Student: What surface does this nanobody cover on its target, the DUF6504 domain-containing protein from a Bacillota bacterium?

The target sequence is MKLLEQKVQVVACFDGANVRPLEFSWRGRRWPVQKVVRTWQQFALLEEQVQVFLVETGSRLAQLSYFPQSGWWQLDKM

The starting nanobody is QVQLVESGGGLVQAGGSLRLSCAASGSGYRILSIGWYRQAPGKQRELVAVITLLGGTKYADSVEGRSTISSDNAKNTVYLQLSSLKPEDTAVYYCNANAQRRYDDDDEYDYWGQGTQVTVSS

Backbone model:
């Protein structure tokens, strides 16, 4: 996977404090989340712990990070 | 927007230690880095230390081995611990945040605190 660290728009489902990404928009395309392979929490500077998702989208893997305090999503790698 | 308030400066004898604090506040932003800079009279502002979004740190050569930058996310505060202080460390220390606003796709902004004076006596 290539390091990207780019802000992206994500369609997500929120169930209380739990969040699940469903689709992200990148390079003018919509990328469906077909499977969440792994999820974990990670340190981020001056933020509540960031929720990270390793996802399958088509035949590729992507890593997405959700920043709960700011409401922000980042495409970390693809 | 991000607001930064420095504290912890003061007068200290050479060989002493200080911990500077940078309290960050505001909403609708993502901080990419927090850095400490200093400016002595008649000199250019110089980087002292920086901590990045994922916890990476970098130090200026002049303070490497005797400074530590860290964060306490619960307090929204970044610390700069200075030890083995020398008269040449005398300066105004400024906190800087490089941040993106929630609704700006590509723009980064720098925010600065007012500064805190550190004076090291011989």
């Amino acid at each position: 996977m290539k390091l990207l660290e780019q802000k992206v728009q994500v369609v997500a489902c929120f169930d209380g404090a739990n969040v699940r990404p469903l689709e992200f928009s990148w390079r003018g395309r919509r990328w469906p989340v077909q499977k969440v392979v792994r999820t974990w929490q990670q340190f981020a500077l001056l933020e509540e712990q960031v929720q990270v998702f390793l996802v399958e989208t088509g035949s590729r893997l992507a890593q997405l990070s959700y920043f709960p305090q700011s409401g922000w999503w980042q495409l970390d790698k693809m | 927007q991000v607001q930064l308030v420095e504290s912890g400066g003061g007068l200290v004898q050479a060989g002493g230690s200080l911990r500077l604090s940078c309290a960050a506040s505001g909403s609708g932003y993502r901080i990419l880095s927090i850095g400490w800079y200093r400016q002595a009279p008649g000199k250019q502002r110089e980087l002292v230390a920086v901590i990045t979004l994922l916890g990476g740190t970098k130090y200026a050569d002049s303070v490497e081995g005797r400074s530590t930058i860290s964060s306490d996310n619960a307090k929204n505060t970044v610390y700069l611990q200075l030890s083995s202080l020398k008269p040449e460390d005398t300066a105004v220390y400024y906190c800087n945040a490089n941040a993106q606003r929630r609704y700006d796709d590509d723009d980064e902004y720098d925010y600065w605190g007012q500064g805190t004076q550190v004076t090291v006596s011989s």

Tutor: It covers strands and adjoining loops that include the target's Leu45, Leu46, Phe67, Ser70 and Trp72. Numbering is sequential along each chain rather than by antibody convention. All structures and outcomes here are model predictions, plausible but untested. Each mutant alters the binder and is compared with the incumbent, the best design so far.

Student: Does Asp104 to Glu make the association less stable?

Tutor: Yes, it is predicted to be less stable. Asp104 in CDR3 only grazes target Lys7, and the mutant has no reliable pose. So faint a contact doesn't explain the loss.

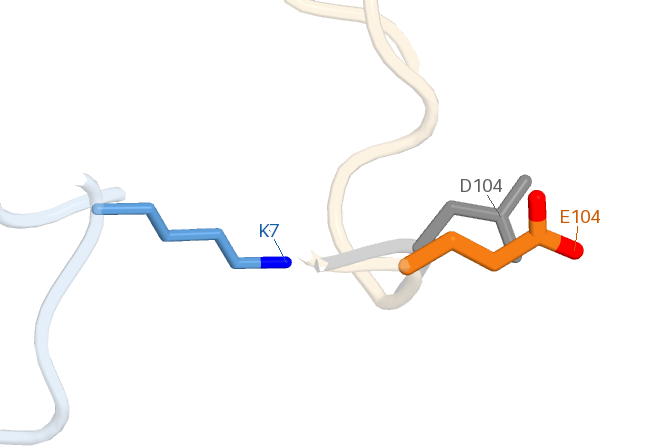
Asp104 to Glu overlaid on the earlier pose near target Lys7, with the old side chain gray, the new one orange and target residues blue. Each close-up shows one of several predicted models, with close polar atoms joined by dashes; the description keeps to bonds found in a majority of the models.

Student: True or false: the mutant with Tyr29 to Arg, Ile34 to Asp and Arg102 to Tyr binds less tightly than the incumbent.

Tutor: True, by prediction, and its placement is uncertain. Tyr29 has no stable contact to lose, and Arg102 rests on target Ser70. Ile34 lies against target Leu45 and Leu46, where a charge may be unwelcome, but the substitutions can't be separated.

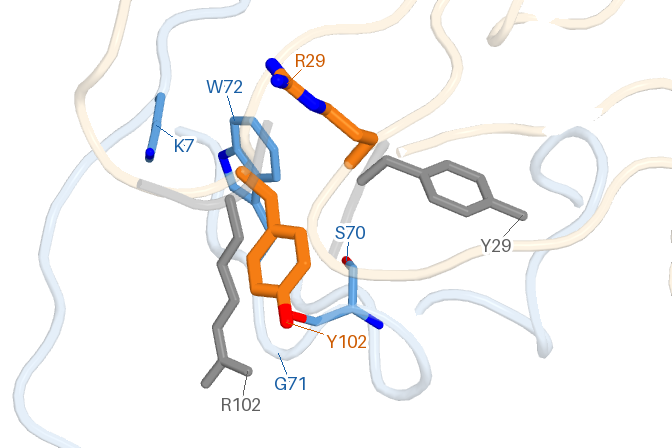
Arg102 to Tyr and Tyr29 to Arg overlaid on the earlier pose, with target Lys7, Ser70 and Trp72.

Student: Arg30 to Leu, Thr52 to Arg, Gln100 to Ala and Tyr103 to Gly would together impair recognition. True?

Tutor: Not true; predicted recognition improves greatly. In CDR1, Leu30 keeps arginine's contacts with target Phe67 and Trp72 and adds Glu48 and Ser70. In CDR2, Arg52 forms a salt bridge with target Glu5, where threonine only brushed Leu45. In CDR3, Ala100 settles against target Trp72, and Gly103 makes a backbone hydrogen bond with Ser70. Nonpolar side chains plausibly suit those aromatic rings, though the credit is shared. This becomes the incumbent.

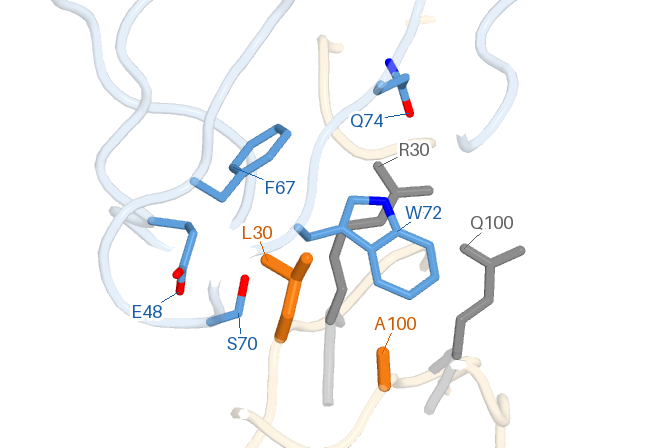
Arg30 to Leu and Gln100 to Ala, with target Glu48, Phe67, Ser70 and Trp72.

Student: Does Arg52 to Tyr leave affinity intact?

Tutor: Yes, predicted affinity is about the same. Tyrosine gives up the salt bridge and only skims target Glu5 and Leu45, so that charge pair seems dispensable. The incumbent keeps arginine.

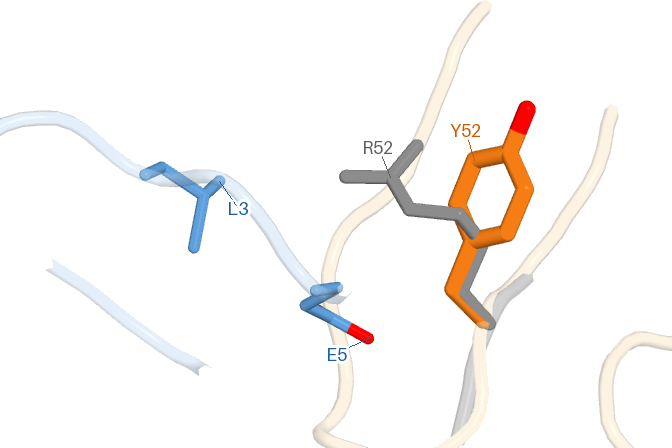
Arg52 to Tyr, with target Leu3 and Glu5.

Student: Is binding impaired by Ile31 to Thr, Arg52 to His, Gly103 to Ser and Glu108 to Lys?

Tutor: Yes, severely, in the model. Thr31 still meets target Leu46, but with less nonpolar surface. His52 loses the bridge to target Glu5, Ser103 trades the backbone bond with Ser70 for one to Lys7, and Lys108 loses a faint touch on Trp72. No single cause stands out.

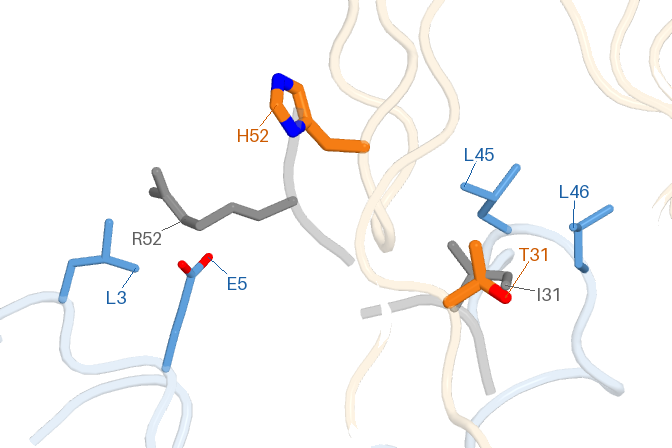
Ile31 to Thr and Arg52 to His, with target Leu3, Glu5, Leu45 and Leu46.

Student: Hypothetically, would Ser33 to Tyr, Ile51 to Leu, Arg52 to Ser and Leu54 to Ala make binding worse or better?

Tutor: Far worse, the model predicts, with no dependable pose. In the incumbent, Ser33 and Ile51 lie by target Leu45, Arg52 pairs with Glu5, and Leu54 covers Phe67 and Asp76. Shortening two contacting side chains may contribute.

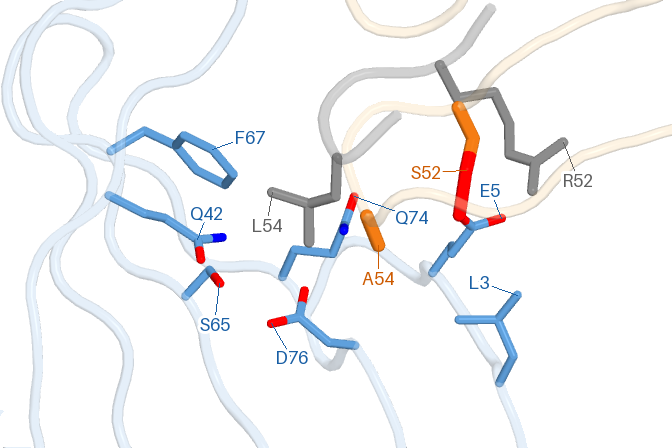
Leu54 to Ala and Arg52 to Ser, with target Glu5, Phe67 and Asp76.

Student: Does Arg52 to Gly make the association less stable?

Tutor: Yes, predicted stability falls sharply. Glycine loses target Glu5 and hardly reaches Leu45. Since tyrosine is tolerated without the salt bridge, I infer that this position needs bulk, or that glycine leaves CDR2 too flexible.

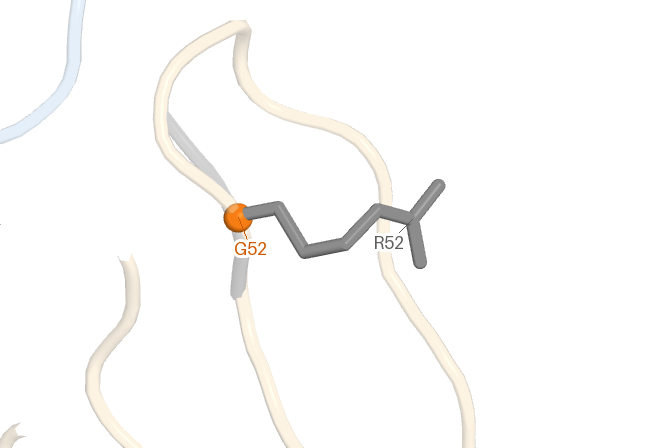
Arg52 to Gly, with the old binder overlaid on the new pose and no target residue near enough to draw.

Student: True or false: the Gly56 to Ser mutant binds less tightly than the incumbent.

Tutor: False; it is predicted to bind more tightly. Gly56 in CDR2 has no lasting contact, whereas serine hydrogen-bonds to target Glu5, and Arg52 now also lies against that glutamate. A hydroxyl is a natural partner for a carboxylate. Ser56 is carried forward.

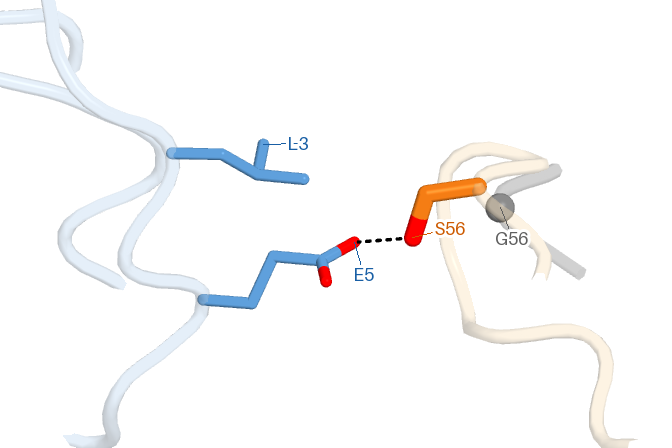
Gly56 to Ser, with target Leu3 and Glu5.

Student: Ile31 to Tyr, Arg102 to Gln and Gly103 to Glu would impair recognition. True?

Tutor: True, predicted recognition suffers badly. Tyr31 adds target Leu45 to its Leu46 contact, but Gln102 loses arginine's salt bridge with Glu48, and Glu103 loses the backbone bond with Ser70. The binder's Ser56 also releases target Glu5, suggesting a wider shift.

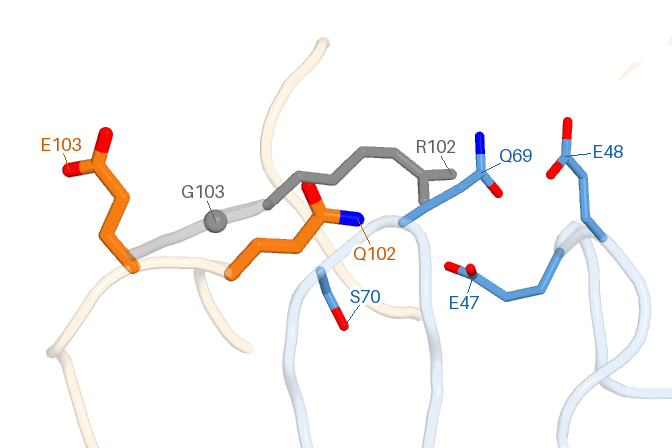
Arg102 to Gln and Gly103 to Glu, with target Glu48, Gln69 and Ser70.

Student: Do Tyr29 to Phe, Leu30 to Arg, Arg52 to Thr and Gly103 to Phe leave affinity intact?

Tutor: No, predicted affinity drops steeply, and no trustworthy pose emerges. Tyr29 has no regular partner, but the others replace residues holding the target's aromatic patch, Glu5 and Ser70. Those changes probably add up.

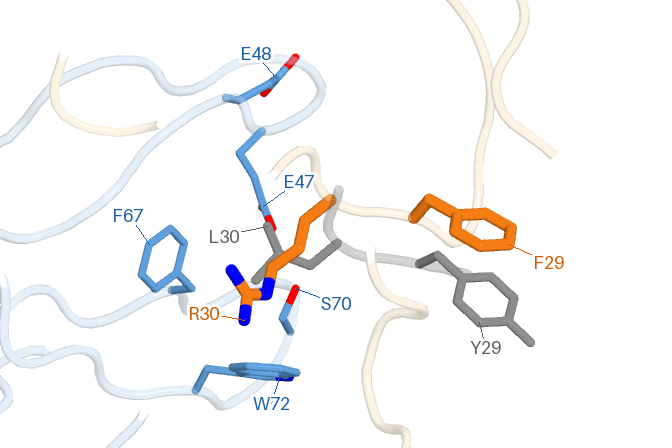
Leu30 to Arg and Tyr29 to Phe, with target Glu48, Phe67, Ser70 and Trp72.

Student: Is binding impaired by Ile34 to Leu, Arg101 to Ser, Arg102 to Phe and Asp106 to Ile?

Tutor: Yes, the prediction is weaker binding. Leu34 gains target Leu46, and position 101 stays out of contact. Phe102 keeps target Gln69 and Ser70 but cannot pair with Glu48. Ile106 rests on target Lys7, losing aspartate's salt bridge there and its hydrogen bond to Gln9. Which change matters is unresolved.

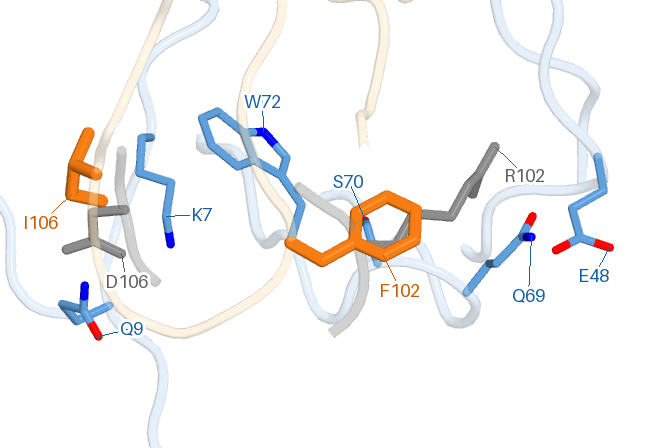
Arg102 to Phe and Asp106 to Ile, with target Lys7, Gln9, Glu48 and Ser70.

Student: Would Leu53 to Ile make binding worse or better?

Tutor: Better, by prediction, and it joins the incumbent. Both residues make a backbone hydrogen bond with target Leu45 and press against Phe67, so the contacts don't explain the gain. Isoleucine's beta branch may favor the extended backbone that such pairing needs.

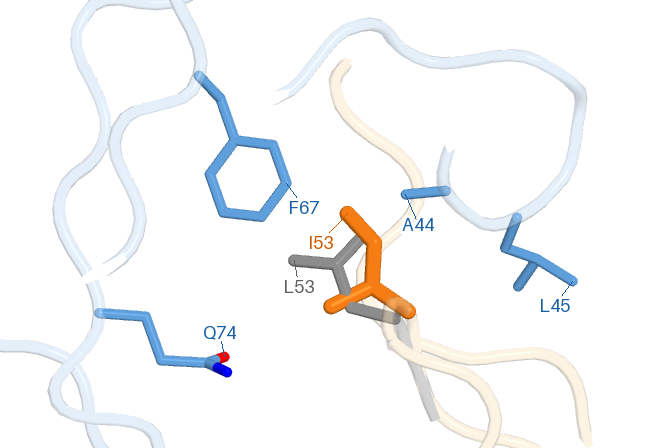
Leu53 to Ile, with target Ala44, Leu45, Phe67 and Gln74.

Student: Do Tyr29 to Phe, Asp104 to Gly and Asp106 to Ser make the association less stable?

Tutor: No, it is predicted to become more stable, and all three are kept. Phe29 remains out of contact, Gly104 now brushes target Ser70, and Ser106 only skims Lys7 and Trp72, giving up aspartate's bonds to Lys7 and Gln9. The contacts don't account for the improvement; a less acidic CDR3 may suit this glutamate-bearing surface.

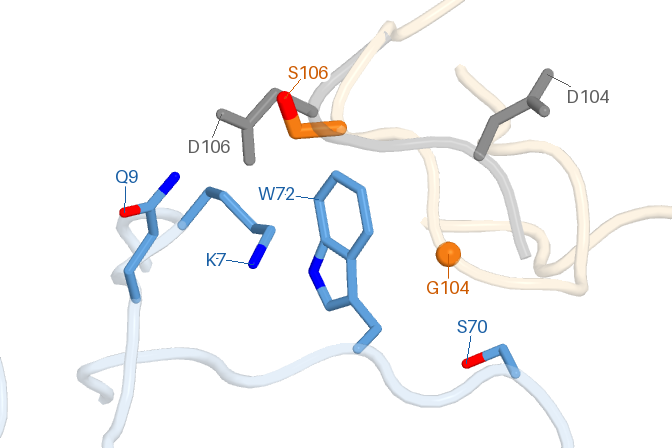
Asp106 to Ser and Asp104 to Gly, with target Lys7, Gln9, Ser70 and Trp72.

Student: True or false: the mutant with Arg52 to Ile, Ser56 to Gly and Arg102 to Tyr binds less tightly than the incumbent.

Tutor: True, far less tightly in the model, and without a credible pose. It removes the binder's partners for target Glu5 and Glu48 together, which plausibly leaves both carboxylates unsatisfied.

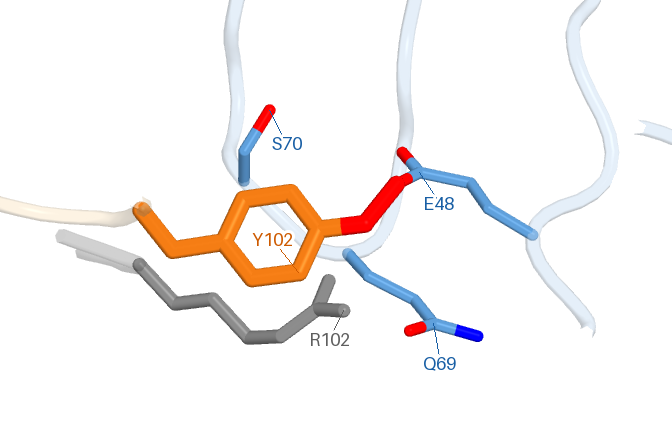
Arg102 to Tyr, with target Glu48, Gln69 and Ser70.

Student: Ile53 to Phe would impair recognition. True?

Tutor: True, predicted recognition is much poorer. The ring keeps target Phe67 and reaches Val50, Ser65 and Gln74, but the backbone bond with Leu45 disappears, and the binder's Leu54 leaves Phe67. Unlike leucine or isoleucine, it seems too bulky to let the backbones pair.

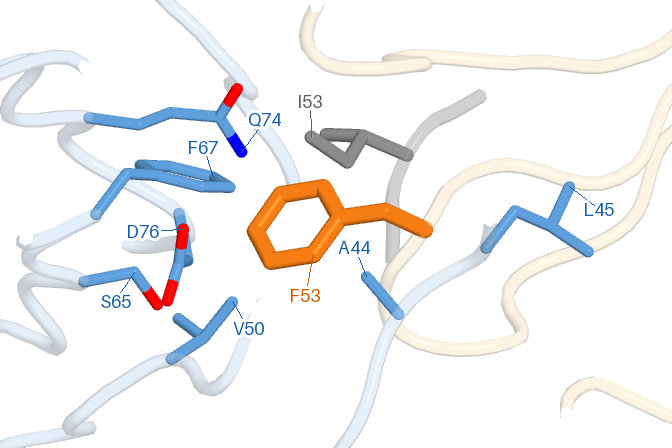
Ile53 to Phe, with target Leu45, Val50, Ser65, Phe67 and Gln74.

Student: Do Leu30 to Arg, Arg52 to Thr and Leu54 to Val leave affinity intact?

Tutor: No, expected affinity falls a long way, and the pose is uncertain. Leu30 and Leu54 both cover target Phe67, and Arg52 holds Glu5. Adding charge and shortening a side chain at that ring, while losing the salt bridge, probably costs too much.

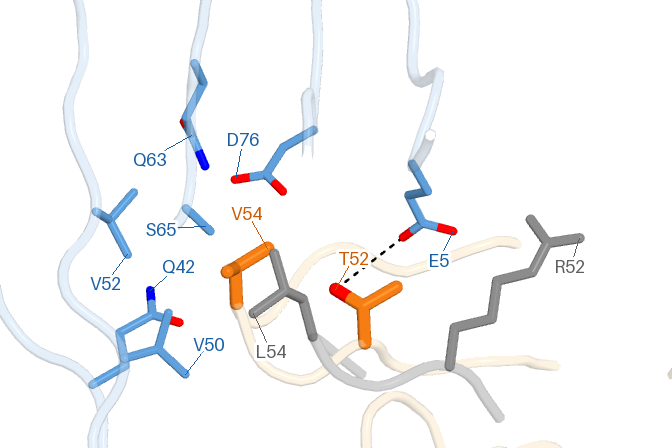
Leu54 to Val and Arg52 to Thr, with target Glu5, Val50, Ser65 and Asp76.

Student: Is binding impaired by Asp107 to Ser?

Tutor: No, predicted binding is preserved. Asp107 in CDR3 has no consistent contact and serine only grazes target Trp72, so removing acidity doesn't help everywhere. The incumbent stays.

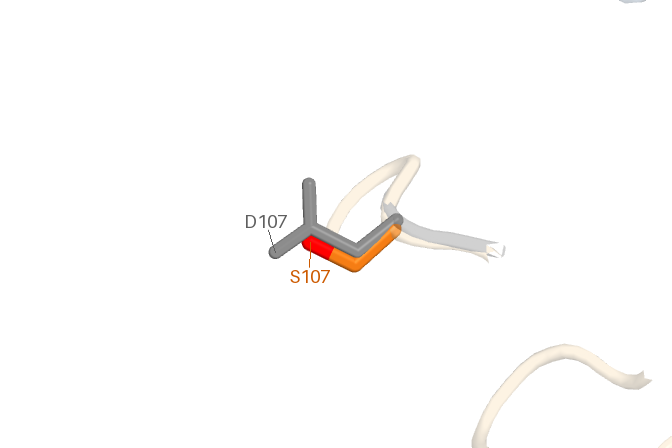
Asp107 to Ser, with no target residue near enough to draw.

Student: Would Ile31 to Phe make binding worse or better?

Tutor: Far worse, the model predicts. Both touch target Leu46, but the binder's Leu30 loses Glu48 and Ser70, and its Leu54 loses Phe67. Although Ile34 gains target Leu45 and Leu46, the larger ring apparently displaces more useful contacts.

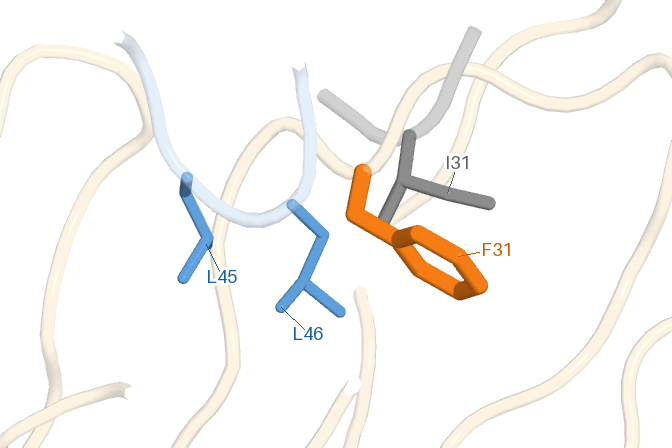
Ile31 to Phe, with target Leu45 and Leu46.

Student: Which design comes out best, and what does this target want?

Tutor: The best carries Phe29, Leu30, Arg52, Ile53, Ser56, Ala100, Gly103, Gly104 and Ser106. It is predicted to bind far better than the start, with a confidently modelled interface.

Its sequence is QVQLVESGGGLVQAGGSLRLSCAASGSGFLILSIGWYRQAPGKQRELVAVIRILGSTKYADSVEGRSTISSDNAKNTVYLQLSSLKPEDTAVYYCNANAARRGGDSDEYDYWGQGTQVTVSS

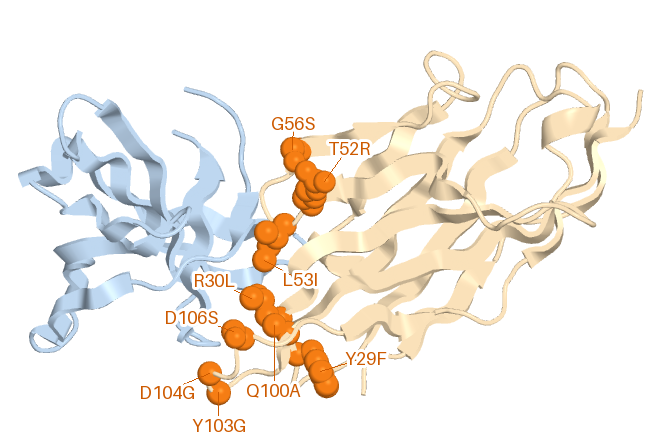
The final complex, with the target pale blue, the binder pale orange and side chains that differ from the start as orange spheres.

Tutor: The predictions favor aliphatic side chains over the target's hydrophobic patch: Leu30, Ile53 and Leu54 on Phe67, Leu30, Leu32 and Ala100 on Trp72, and Ile31 and Ile51 on Leu46 and Leu45. Backbone hydrogen bonds fasten the binder's Ile53 to target Leu45 and its Gly103 to Ser70, while framework Asn73 bonds to the backbone of target Ala44 and Leu46.

Around that patch, they favor a hydroxyl at binder position 56 for target Glu5, and a large residue at 52, either arginine or tyrosine. Arg102 opposite target Glu48 and glycine at 103 look worth keeping, though neither is changed alone, whereas the salt bridge to target Lys7 appears expendable. They disfavor phenylalanine at binder positions 31 and 53, glycine at 52, glutamate at 104, and removing the partners of target Glu5 and Glu48 together.